Researcher: The target is a cyclophilin-like fold protein from Yaniella sp., with this sequence: MTVSIVHFTTDTTRVEVTMSENNAATQDFLSKLPMTVTFEDFHGKEKIAFPDERIDATGAPGMAAEIGDFFCYAPWGNFGFFYEPLAFSDDNIRMGRTDNIEGVQALDGQRVRISRAD

The starting minibinder is: MSEKERELERRYKKLRRIMEKAKEHFDEDEEVRYELDKLLFYQKKKEPSEEEFYRLAEHFKKLVRKNMEDEELAEEFVDEVEELN

All structures and binding effects here are computed predictions, and only experiments could confirm them.

Binder E52, in helix 3, forms a salt bridge with target R54. What verdict would you give E52->N?

Modeller: Unfavourable; predicted binding goes down. N52 hydrogen-bonds to target R54 and rests against W76, but a neutral amide probably replaces the charge pair poorly here. Binder E35 also loses its hydrogen bond to target Y73. The starting design remains the parent.

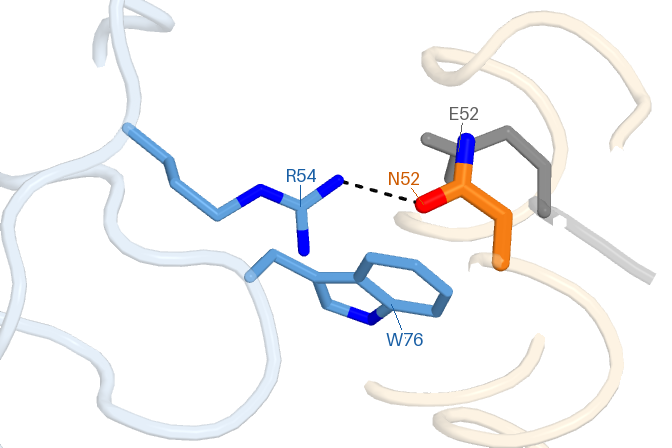
E52->N beside target R54 and W76, with the old side chain gray, the new one orange and target residues blue. Throughout, dashed lines are the polar contacts of just the one model drawn; the text counts only contacts that most of the models share.

Researcher: Binder R55, also in helix 3, lies against target R54, although both are positive. Does R55->M strengthen binding?

Modeller: No, predicted binding gets weaker. M55 removes the like-charge pairing and touches target R54 and P75, but binder H59 loses its hydrogen bond to target Y73 and its contact with W76. Those losses may outweigh any electrostatic relief, and R55 stays.

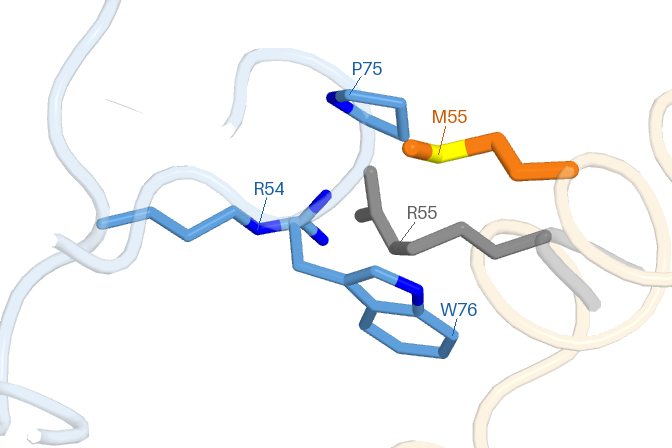
R55->M with target R54, P75 and W76.

Researcher: Binder L39, in helix 2, rests against target W76. Does L39->F compromise recognition?

Modeller: Yes, recognition is predicted to suffer, so L39 stays. F39 only grazes target Y73 and W76, and binder H59 again loses its hydrogen bond to Y73. The rigid ring probably fits this spot less well than leucine.

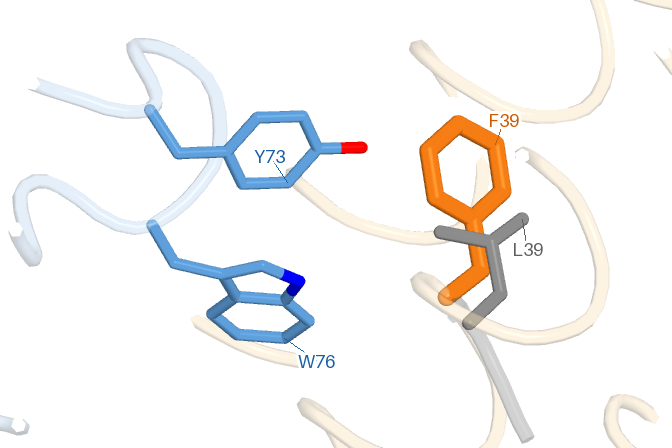
L39->F with target Y73 and W76.

Researcher: Binder Q43, in helix 2, has no lasting contact with the target. What is your verdict on Q43->M?

Modeller: Unfavourable; computed binding falls, and the parent stands. M43 makes no lasting contact either. Binder K46 gains contact with target W76 while binder H59 loses its bond to target Y73, so the effect may be indirect, but the cause is unclear.

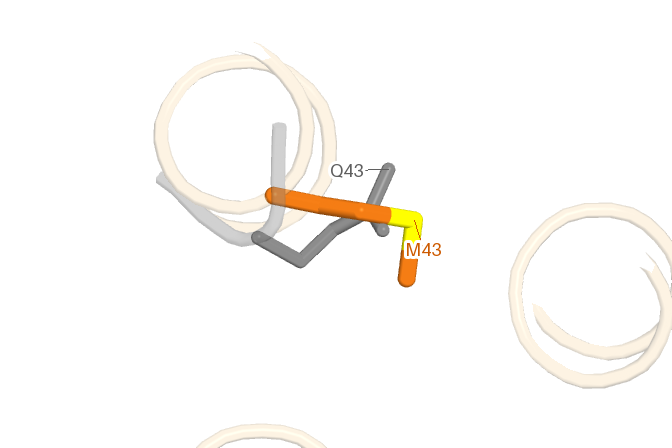
Q43->M, with no target residue close enough to draw.

Researcher: Binder Y42, in helix 2, touches target I48, F50, Y73, W76 and N78, and hydrogen-bonds to N78. Does Y42->I strengthen binding?

Modeller: Yes, it strengthens predicted binding, and this design becomes the parent. I42 keeps only the aromatic partners, target F50, Y73 and W76. Elsewhere, binder Y34 reaches target L86, binder K46 meets target F50, and binder E51 forms a salt bridge with target R54. Isoleucine's compact shape may let the surrounding surfaces settle together, repaying the lost hydrogen bond.

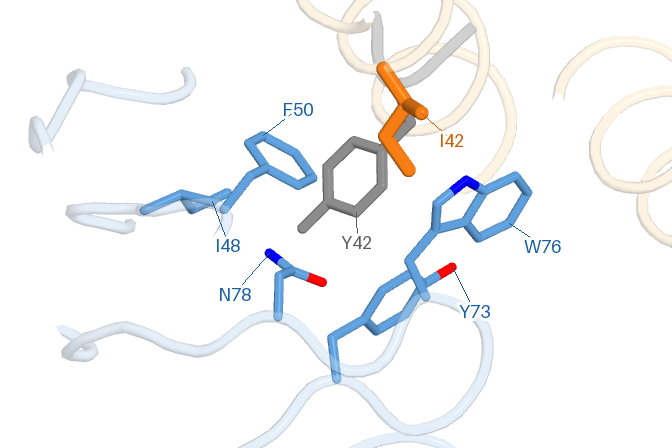
Y42->I with target I48, F50, Y73, W76 and N78.

Researcher: Next door, binder F41 sits against target F42, I48 and F50. Does F41->A compromise recognition?

Modeller: Yes, predicted recognition is severely compromised, and F41 stays. A41 just brushes target F42. Binder K46 also loses target F50, and binder E51 loses its salt bridge. A methyl group presumably cannot cover the hydrophobic patch that the ring occupied.

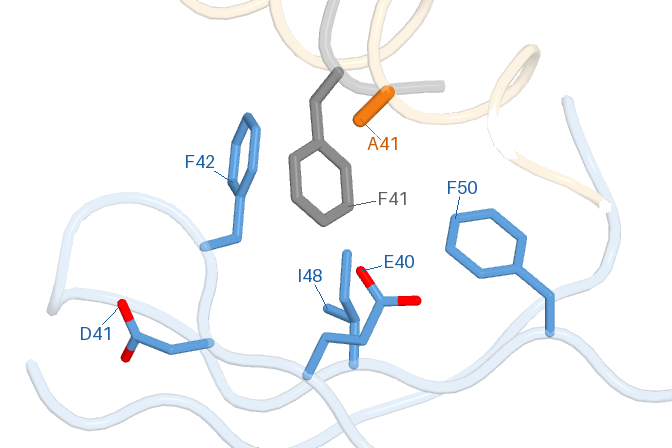
F41->A with target F42, I48, F50 and nearby residues.

Researcher: Binder E31, in helix 2, only skims target A87. How would you judge E31->D?

Modeller: Neutral; predicted binding is flat, so the parent is unchanged. D31 skims the same residue. Shortening the side chain while keeping its charge probably matters little at the edge of the interface.

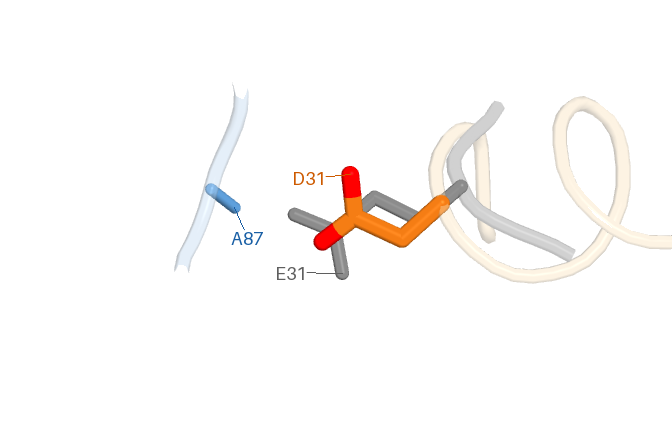
E31->D with target A87.

Researcher: Binder I42 nestles against target F50, Y73 and W76. Does I42->L strengthen binding?

Modeller: No, modelled binding weakens, and I42 stays. L42 touches the same rings, but binder K46, E51 and E52 lose their respective links to target F50, R54 and W76. Leucine matches isoleucine in size but branches farther from the backbone, so shape seems to govern how the neighbours sit.

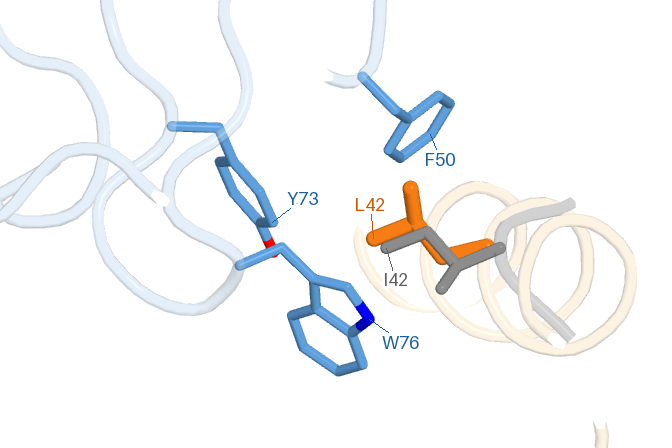
I42->L with target F50, Y73 and W76.

Researcher: In the current parent, binder E52 has a salt bridge with target R54 and a hydrogen bond to W76. Does E52->N compromise recognition here?

Modeller: No, predicted recognition improves, and N52 enters the parent. It makes only glancing contact with target R54 and W76. Binder K46 now meets target W76, while binder H59 leans on target Y73 and trades its packing against W76 for a hydrogen bond. Binder L39 loses contact with that tryptophan.

The same substitution was unfavourable before Y42->I. Binder E51 has since paired with target R54, which may make the charge at 52 dispensable and let the neighbours rearrange.

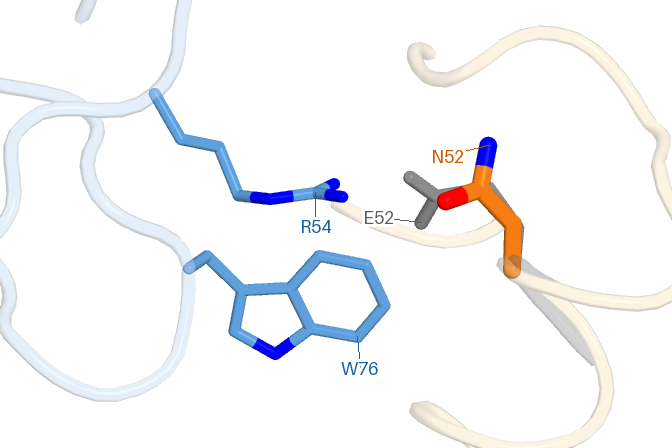
E52->N in the I42 background, with target R54 and W76.

Researcher: Binder R17, in helix 1, makes no persistent target contact. What verdict does R17->K get?

Modeller: Neutral; computed binding holds level, and R17 stays. K17 keeps the positive charge and likewise does not engage the target, so it probably changes little that matters to the interface.

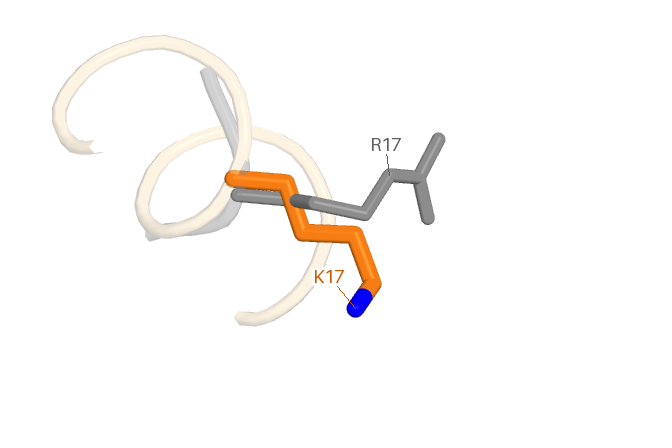
R17->K, with no target residue near enough to show.

Researcher: Binder F41 still covers target F42, I48 and F50. Does F41->W strengthen binding?

Modeller: Yes, predicted binding strengthens, and W41 joins the parent. It keeps those partners and extends to target E40. Binder K38 gains packing against target E46, while binder Y34 loses target H43. Taken with the alanine result, this suggests that the patch rewards a broad aromatic surface.

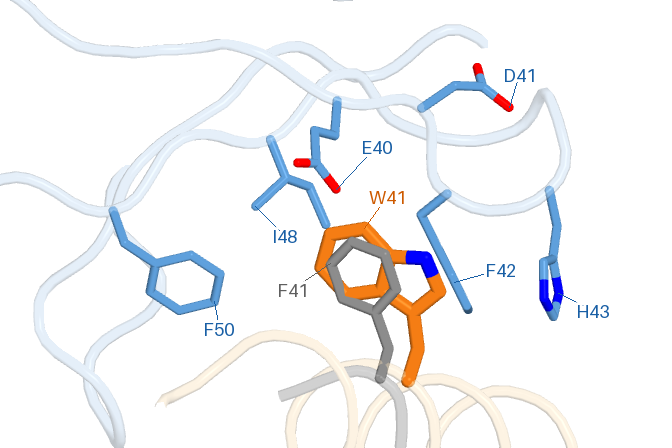
F41->W with target E40, F42, I48, F50 and their neighbours.

Researcher: Binder R33 is in helix 2 but has no stable contact with the target. Does R33->L compromise recognition?

Modeller: No, predicted recognition is unaffected, and the parent stands. L33 does not engage the target either, so the lost charge apparently contributes little across the interface.

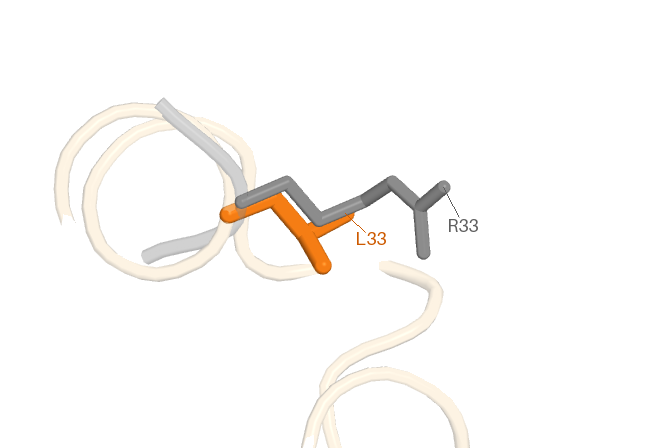
R33->L, with no target residue within drawing range.

Researcher: Binder R55 now lies against target W76 and the like-charged R54, and hydrogen-bonds to the backbone of target P75. What is the verdict on R55->M in this parent?

Modeller: Neutral; predicted binding is about level, so R55 remains. M55 still touches target R54 and W76, shedding both the repulsion and the hydrogen bond. Binder W41 gains a hydrogen bond to the backbone of target D41, and binder K46 is no longer close to target R54. Gains and losses may cancel, and unlike before, binder H59 keeps its contacts.

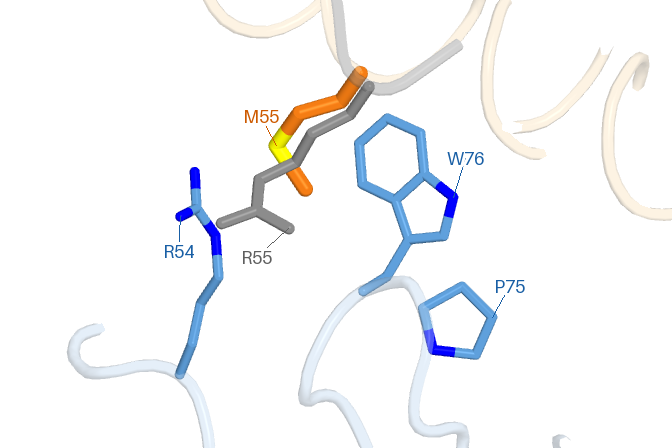
R55->M in the later background, with target R54, P75 and W76.

Researcher: Binder E28 sits in a loop, without lasting target contact. Does E28->D strengthen binding?

Modeller: No, binding is expected to stay about the same, and E28 is retained. D28 has no target partner either, which probably explains why a shorter acid makes no difference.

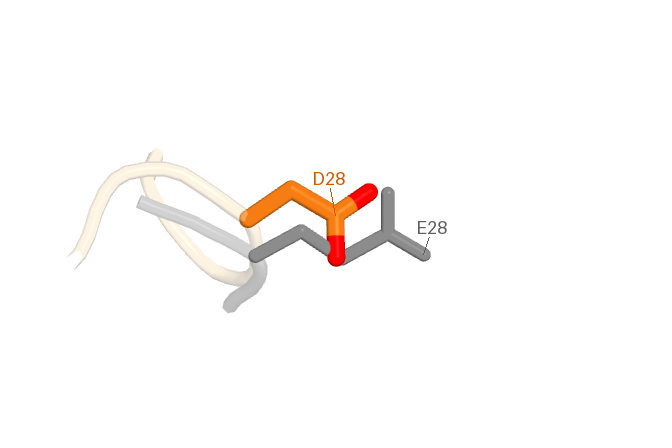
E28->D, with no target residue close enough to appear.

Researcher: Binder V64, in helix 3, has no consistent partner on the target. Does V64->I compromise recognition?

Modeller: No, modelled recognition is essentially unchanged, as is the parent. I64 also stays out of the interface, and the binder seems to accommodate the extra carbon.

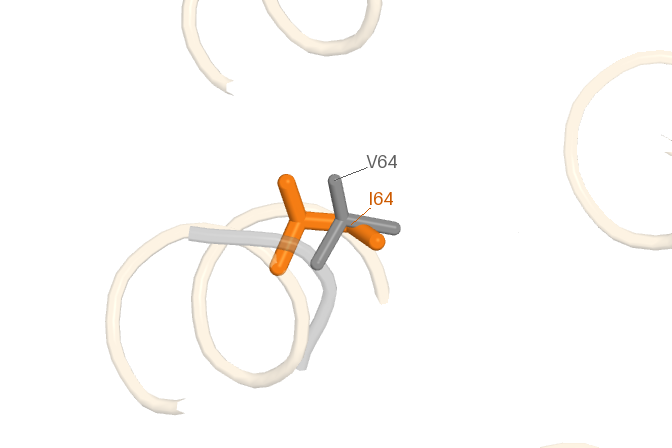
V64->I, with no target residue near enough to draw.

Researcher: Binder Y34, in helix 2, touches target F42, K45, E46 and L86, and hydrogen-bonds to E46. What verdict would you give Y34->Q?

Modeller: Unfavourable; predicted binding drops, so Y34 stays. Q34 touches only target K45, to which it hydrogen-bonds. Tyrosine probably suits this mixed surface because its ring meets the hydrophobic residues while its hydroxyl can reach the acid. Glutamine preserves neither interaction.

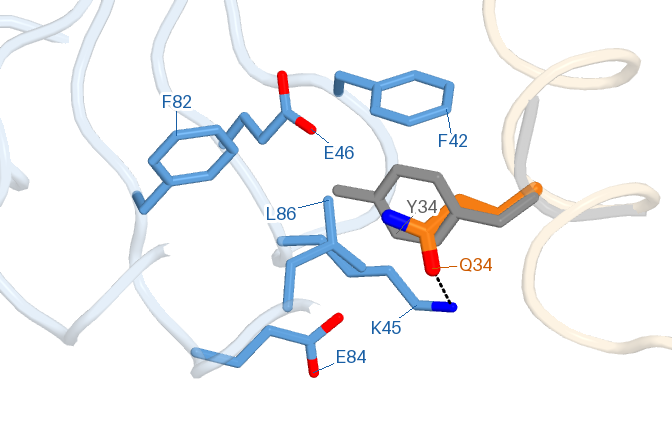
Y34->Q with target F42, K45, E46, L86 and nearby residues.

Researcher: Binder N52 lightly brushes target R54 and W76. Does N52->G strengthen binding?

Modeller: No, computed binding gets weaker, and N52 stays. G52 is just as marginal a contact. Neighbouring interactions reshuffle: binder H59 gains a hydrogen bond to target D91 but loses packing against Y73, and binder K38 loses packing against target E46. Glycine's flexibility may loosen helix 3, though the contacts alone do not settle this.

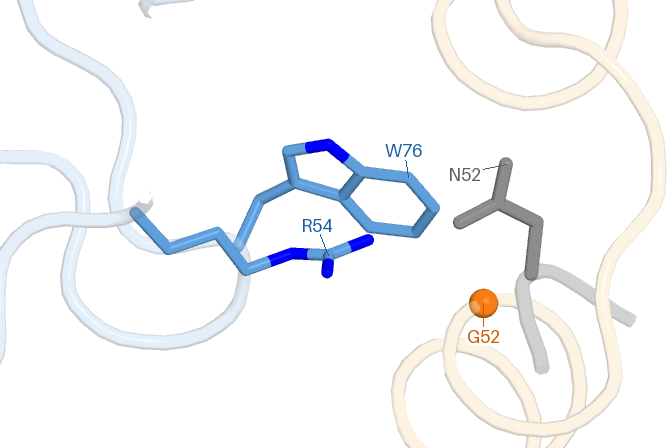
N52->G with target R54 and W76.

Researcher: Which design is best overall?

Modeller: The one carrying F41->W + Y42->I + E52->N. It is predicted to bind far better than the start, with a confidently modelled interface.

Its sequence is: MSEKERELERRYKKLRRIMEKAKEHFDEDEEVRYELDKLLWIQKKKEPSEENFYRLAEHFKKLVRKNMEDEELAEEFVDEVEELN

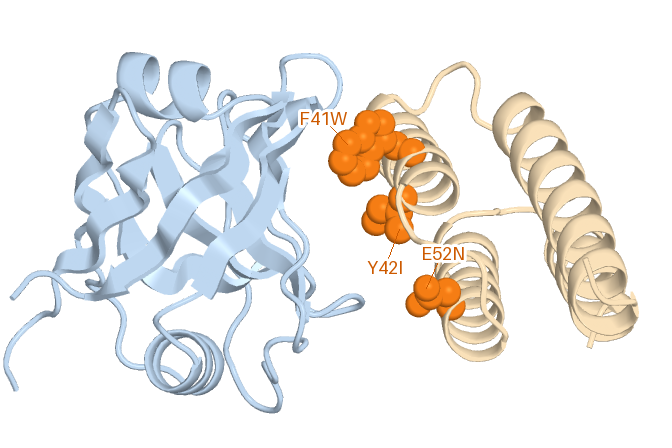
The final complex, with the target pale blue, the binder pale orange and side chains that differ from the start as orange spheres.

Researcher: What does this target want from a binder?

Modeller: The predictions favour a hydrophobic centre on helix 2. Binder position 41 does best with a large aromatic, tryptophan, over target F42, I48 and F50. Position 42 prefers isoleucine to tyrosine or leucine against target F50, Y73 and W76. Position 34 favours tyrosine, which combines packing with a hydrogen bond to target E46.

Around that centre, the best model pairs binder K38, K45 and E51 with target E46, E40 and R54 respectively, while binder H59 hydrogen-bonds to target Y73 and W76. None of those binder positions is substituted directly, so their importance is inferred. Position 52 favours asparagine, but only in the background with I42 and the E51 salt bridge.

The predictions argue against alanine at binder position 41 above all, and also against glutamine at 34, phenylalanine at 39, methionine at 43 and glycine at 52. Removing the like charge at 55 brings no predicted gain, nor do the substitutions at the edge of the interface or beyond it.